A minibinder against a bacterial MobA-like NTP transferase domain

The target was a bacterial protein containing a MobA-like NTP transferase domain, and the binder was a 63-residue miniprotein.

Target sequence: MRTDLILMASGYSRRFQGNKLLYELEGMPLIAHTLQKLASLKQDKLIVVTQYDEIAKLAIAYGAVVIANPYADEGQAASIRLGIAHSTGDQALLCVADQPYLKLSTLQKLLKRSDGEHIICTSCNGSYRNPAIFPRKYYRELLELQGEQGGKQLLKKYTETVLSVECDSHQLRDIDQKTDI

Starting binder: MRKEDLIPVLHEKDGKYWLTYYLSGGDKELITEMAIPEEELHKRFKLAKEAYKKLEELVEELE

Predicted complex (target, then binder):
């Protein structure tokens, strides 16, 4: 089963001065923590969707292909559509760029749980979270997302068939401002 | 035709940087690609976004 890894890296740094994804955390840029783990999975394709050319150059150094997102102002759905439109595998792992504490072992469990049939997501305290795996049969619906809609739109719709990998809250911590570090 | 198909993929292949356009569909059919000097990456990334925004108006007028 071929998996495309899609890293959504177009978000604005509204509560940072400068681009939060380039902010140094433990000796490397924030996004590099996630890029390193995704690259080490050695899956078919690593797709990074970003509005930032500095992120594009860094992502290529980790073996990614990069899609320039001209729609970052329209919301996160554009990033998903762009990544899915350029996917060629049997399933897609959608990941956000601001979860630097996510463990490689959690990503490996998601892949191991995947079956080409069910949406597989991370969960924490009963809530579905990023990252998540979507089989190709869901791609048409992902391509129809608009505005601020995201993968959670499908998680809600298909909640009775979603399978989950439970994960501690520290791994899923989003970095939105410097005090979150 | 979807507007996402008009945005190229930037990647490295054989020690060179490439801008590659794909037609949507199953295994993504290659339309064209060009080698990009490293010093032009910033310009080409910016141009890809700008070119697409200009084309967006044309595609929507063809509805």
């Amino acid at each position: 089963m071929r998996t495309d890894l899609i890293l959504m890296a177009s978000g604005y740094s509204r509560r940072f001065q400068g681009n939060k994804l380039l902010y140094e955390l433990e000796g490397m840029p924030l996004i590099a923590h996630t890029l390193q783990k995704l690259a080490s999975l050695k899956q078919d394709k690593l797709i990074v969707v970003t509005q930032y050319d500095e992120i594009a150059k860094l992502a290529i150094a980790y073996g990614a292909v990069v899609i320039a997102n001209p729609y970052a102002d329209e919301g996160q759905a554009a990033s998903i559509r762009l990544g899915i439109a350029h996917s060629t595998g049997d399933q897609a792992l959608l990941c956000v760029a601001d979860q630097p504490y996510l463990k490689l072992s959690t990503l490996q469990k998601l892949l191991k749980r995947s079956d080409g049939e069910h949406i597989i997501c991370t969960s924490c305290n009963g809530s579905y979270r990023n990252p998540a795996i979507f089989p190709r049969k869901y791609y048409r619906e992902l391509l129809e997302l608009q505005g601020e809609q995201g993968g959670k739109q499908l998680l809600k719709k298909y909640t009775e068939t979603v399978l989950s990998v439970e994960c501690d809250s520290h791994q899923l911590r989003d970095i939105d401002q410097k005090t979150d570090i | 035709m979807r507007k996402e198909d008009l945005i190229p993929v930037l990647h490295e292949k054989d020690g060179k940087y490439w801008l590659t356009y794909y037609l949507s569909g199953g295994d993504k059919e290659l339309i064209t690609e060009m080698a990009i000097p490293e010093e032009e990456l910033h310009k080409r990334f910016k141009l890809a976004k700008e070119a697409y925004k200009k084309l967006e108006e044309l595609v929507e007028e063809l509805e």

The site centred on the target's V65–A68 strand. To one side lay the Q51–Y52 loop and a helix carrying D53, K57 and I60; to the other, the P70–Y71 loop and a helix carrying R81, L82, A85 and H86. The binder laid its first strand alongside the target's, with a backbone hydrogen bond from L10 to target V66. Its helix set F45 among target T50–D53, A56 and A68, and K49 against Q51 and A68–P70.

All structures and binding outcomes here were computed, and none was measured. Each variant was made by changing the incumbent, the best design so far, and was judged against it.

The first variant, I7Y, was predicted to reduce binding. In the binder's first strand, I7 had rested on target P70 and made a backbone hydrogen bond to H86. The tyrosine lay against I67, A85 and H86 and hydrogen-bonded to the latter two, but left P70, while binder Y52 lost its hydrogen bond to target Y71. The new bonds apparently did not repay the rearrangement.

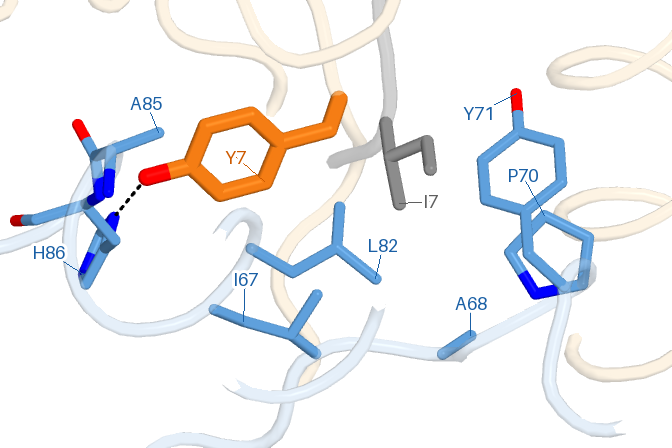
I7Y near target I67, P70, A85 and H86, with the old side chain gray, the new one orange and target residues blue. Here and below, any dashes link polar atoms that lie close in one sampled model; the text follows the consensus of the predictions, so the two can differ.

With K3M, D27L and H42K applied together, modelled binding was greatly reduced. Binder K3 and D27 were loop residues, one near target R81 and the other grazing R2 and T88, while H42 in the helix had hydrogen-bonded to target D53. The variant could not be placed reliably on the target, and the blame cannot be divided among its changes.

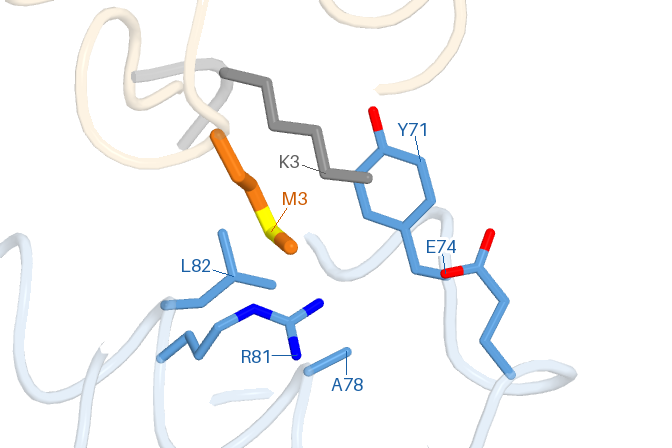
K3M near target Y71, E74 and R81.

H42P roughly matched the incumbent in predicted binding, but was not adopted. The proline only skimmed target D53, giving up the histidine's hydrogen bond, and the bond from binder Y52 to target Y71 also went. Neither bond seemed essential, and even a proline in the helix was tolerated here.

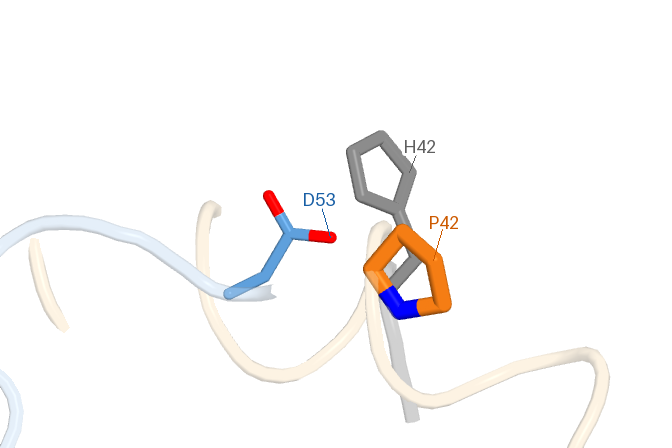
H42P beside target D53.

Binding after E38D was predicted to be much weaker. Glutamate in the binder's helix had formed a salt bridge with target K57, whereas aspartate held no lasting contact with the target. The charge was the same, so the likely problem was reach: aspartate is one methylene shorter.

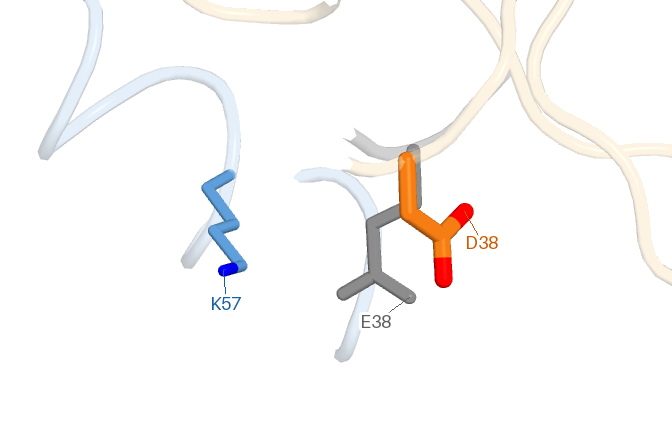
E38D beside target K57.

For K3W, the prediction was reduced binding. The binder's lysine had sat near the like charge of target R81, so removing it might have looked helpful. But the tryptophan found no stable partner, binder E4 came away from target A85, and binder Y52 lost its bond to target Y71. The lysine may have helped position its loop.

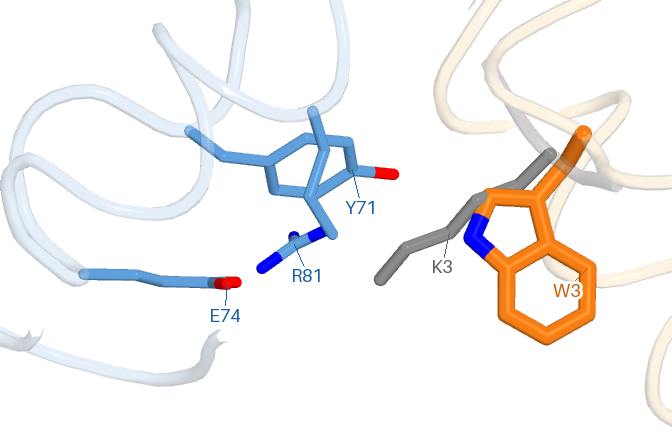
K3W near target Y71, E74 and R81.

With G26P, E38Q and Y52F, computed binding fell sharply. Binder loop position 26 remained at the fringe, near target S87 and T88 and now R136. Q38 only brushed target K57, without a salt bridge, and F52 stayed against target Y71 but lost the hydrogen bond and the contact with P70. The missing bridge echoed E38D, though none of these changes was isolated.

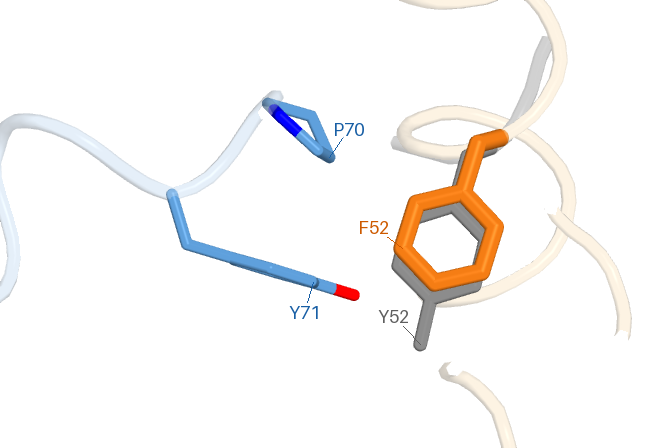
Y52F beside target P70 and Y71.

E4H outperformed the incumbent in predicted binding and took its place. The glutamate in the binder's opening loop had lain against target R81, L82 and A85, with a salt bridge to R81; the histidine kept A85. Around it the interface shifted: binder I7 moved from target P70 to I67, binder Y22 met H86, and binder Y52 traded Y71 for L82. The gain plausibly came from this repacking on largely nonpolar surface, which outweighed the salt bridge.

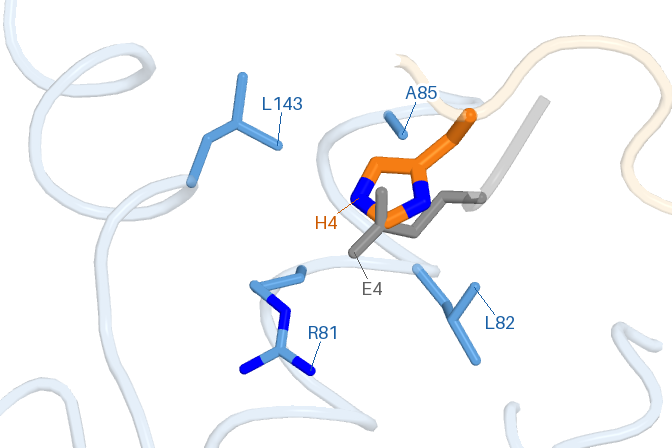
E4H near target R81, L82, A85 and L143.

Binding after E38I was expected to be far weaker. The binder's glutamate had both leaned on target K57 and paired with its charge, while the isoleucine scarcely reached it. Like aspartate and glutamine, it left no salt bridge, suggesting that this position needed length and negative charge together.

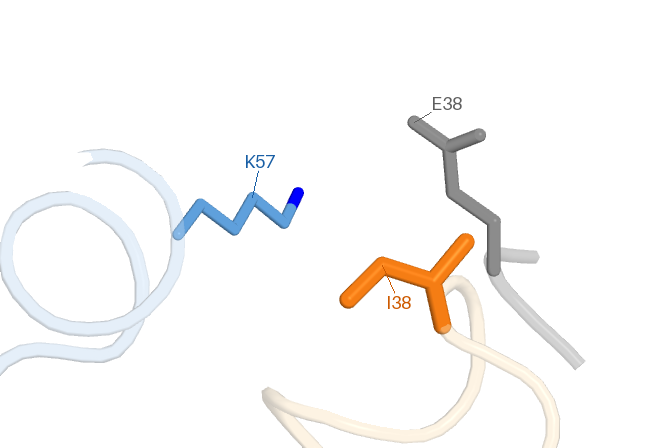
E38I beside target K57.

V9I did essentially nothing to predicted binding and was not kept. In the binder's first strand, valine had sat against target V65 and H86, and isoleucine held both and added I67. There seemed to be room for another methyl group but little reward for it.

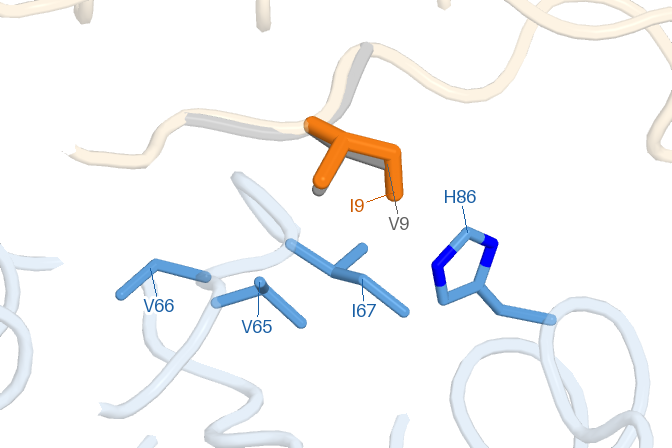
V9I near target V65, I67 and H86.

With P8E applied, modelled binding was greatly reduced. The binder's proline had made only glancing contact with target V66–A68, yet without it no dependable binding pose emerged. The contacts do not explain so large an effect. Perhaps the rigid ring shaped the pairing strand, or a charge was unwelcome beside this nonpolar stretch.

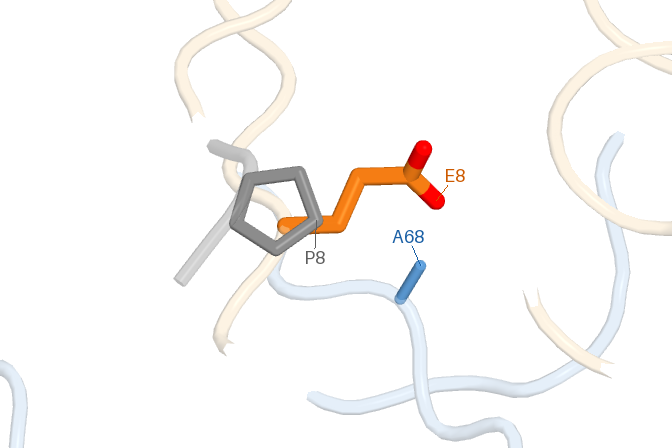
P8E beside target A68.

H42I fell far short of the incumbent in the prediction. The isoleucine still touched target D53 without a hydrogen bond, but proline had lost that bond harmlessly. More tellingly, binder E38 lost its salt bridge to target K57 and binder L10 left I60. New contacts, including a salt bridge from binder K46 to D53, did not compensate. The branched side chain may have shifted how the helix sat.

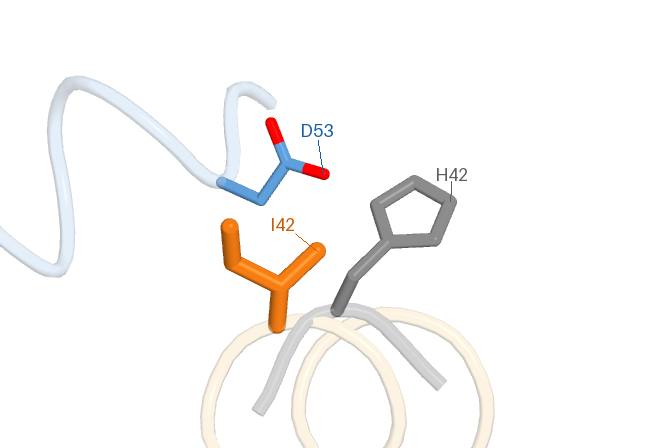
H42I beside target D53.

Predicted binding after Y17G was much weaker. The tyrosine, on the binder's second strand, had covered target I60, and the glycine variant had no trustworthy placement. Removing the ring probably cost a hydrophobic contact, and glycine, a poor strand former, may also have loosened the binder's sheet.

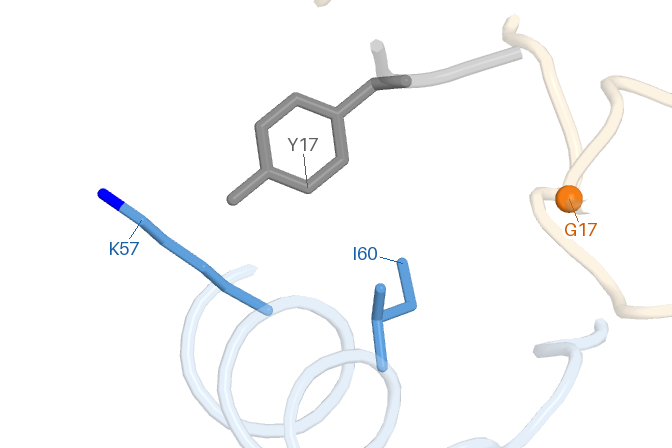
Y17G near target K57 and I60, with the variant laid onto the earlier design's pose.

Y52Q was predicted to reduce binding. In the binder's helix, the tyrosine had by now been lying against target P70 and L82, and glutamine retained just P70. Binder H4 moved from target A85 toward Y71, R81 and L82, and binder I7 lost L82. A polar amide was presumably a poorer match for this nonpolar patch.

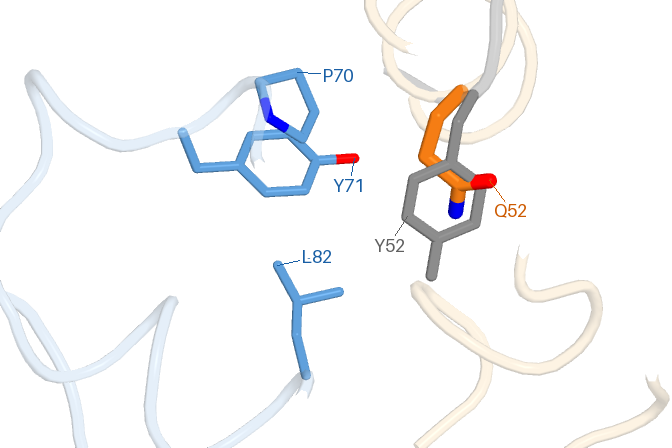
Y52Q near target P70, Y71 and L82.

With L10I, computed binding was enhanced, and this variant became the incumbent. The isoleucine gave up leucine's contact with target I60 but kept the backbone hydrogen bond to V66. Binder P8 gained a backbone hydrogen bond to target A68, and binder K49 settled against Q51. Beta-branched residues favor strands, so the change may have improved the pairing between the two proteins.

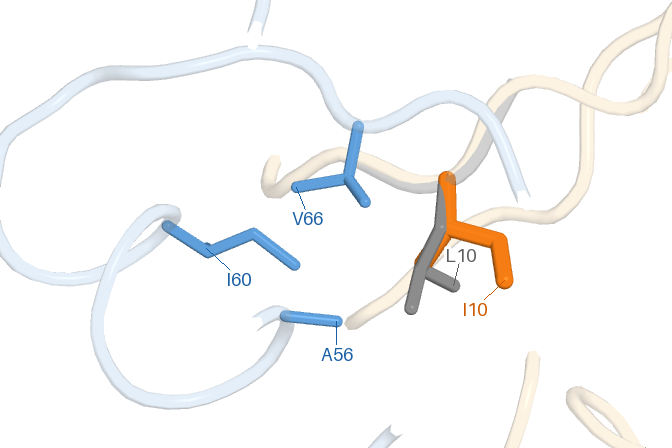
L10I near target A56, I60 and V66.

K3P badly underperformed the incumbent in predicted binding. Like tryptophan, proline removed the binder's positive charge near target R81 and made no persistent contact of its own. The newly gained P8–A68 bond and K49–Q51 contact both disappeared, so constraining this loop may have disturbed the strand that follows it.

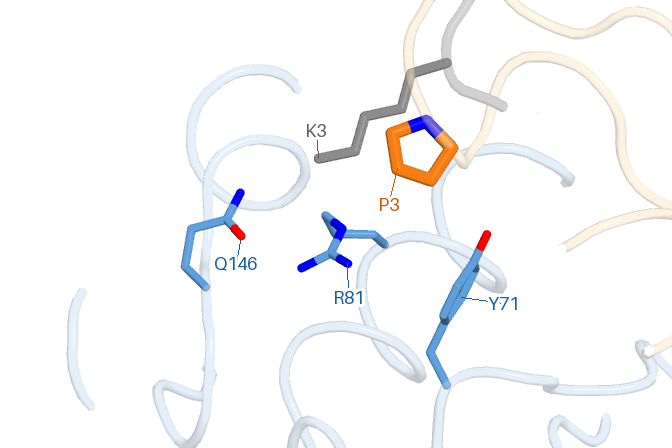
K3P near target Y71, R81 and Q146.

Binding after L41I, Y52M and E56W, all in the binder's helix, was predicted to be stronger, and the changes were kept. I41 touched target K57 as leucine had. M52 held P70 but not L82, and W56 lost the glutamate's hydrogen bond to Y71 without finding a stable contact. Meanwhile binder H4 met target L82, and binder K3 came to lie on Y71 and form a salt bridge with E74. Removing the acid at 56 may have freed that spot for the lysine, but no single change can be credited.

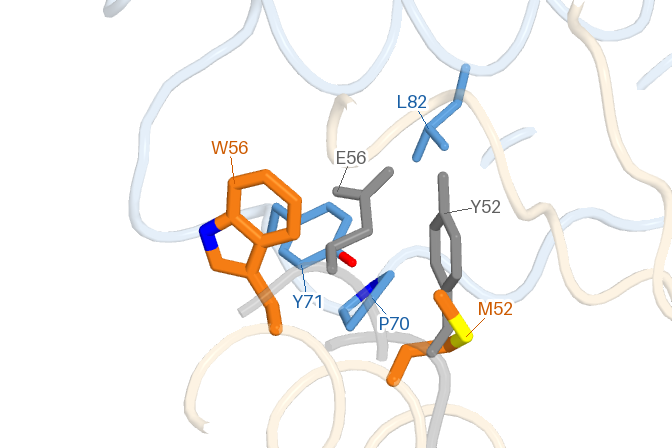
Y52M and E56W near target P70, Y71 and L82.

That variant was the best overall, carrying E4H, L10I, L41I, Y52M and E56W. Its interface was confidently modelled, and its predicted binding was far better than the starting design's.

Final binder: MRKHDLIPVIHEKDGKYWLTYYLSGGDKELITEMAIPEEEIHKRFKLAKEAMKKLWELVEELE

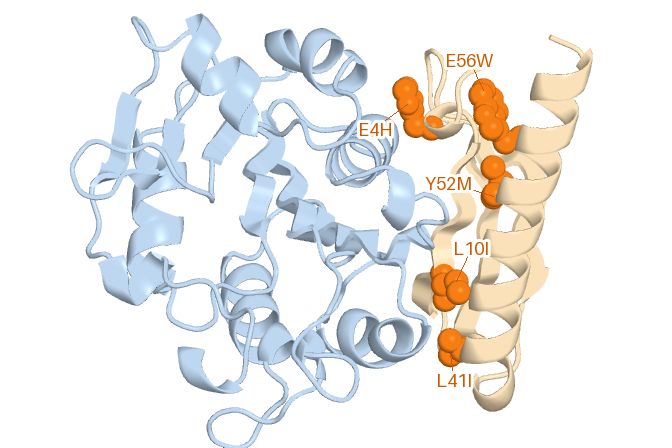
The whole final complex, with the target pale blue, the binder pale orange and side chains that differ from the start as orange spheres.

For this target, the predictions favor a binder strand paired with V66 and A68, with proline at binder position 8, isoleucine at 7 and 10, and valine or isoleucine at 9. On one flank they favor aromatic Y17 over target I60 and a full-length glutamate at 38 to reach K57. On the other they favor lysine at 3, which ended up paired with target E74, and histidine at 4 against R81, L82 and A85. Binder position 52 appears to suit a largely nonpolar side chain beside target P70. Binder F45 and K49 remained prominent at the interface, although neither was varied.

The predictions argue against shortening or neutralizing binder E38, replacing K3 with tryptophan or proline, and introducing tyrosine at 7, glutamate at 8, glycine at 17, isoleucine at 42 or glutamine at 52. Individual side-chain hydrogen bonds often seemed dispensable, and the modelled designs fared best when the strand pairing, the nonpolar packing around it and the salt bridge to target K57 held together.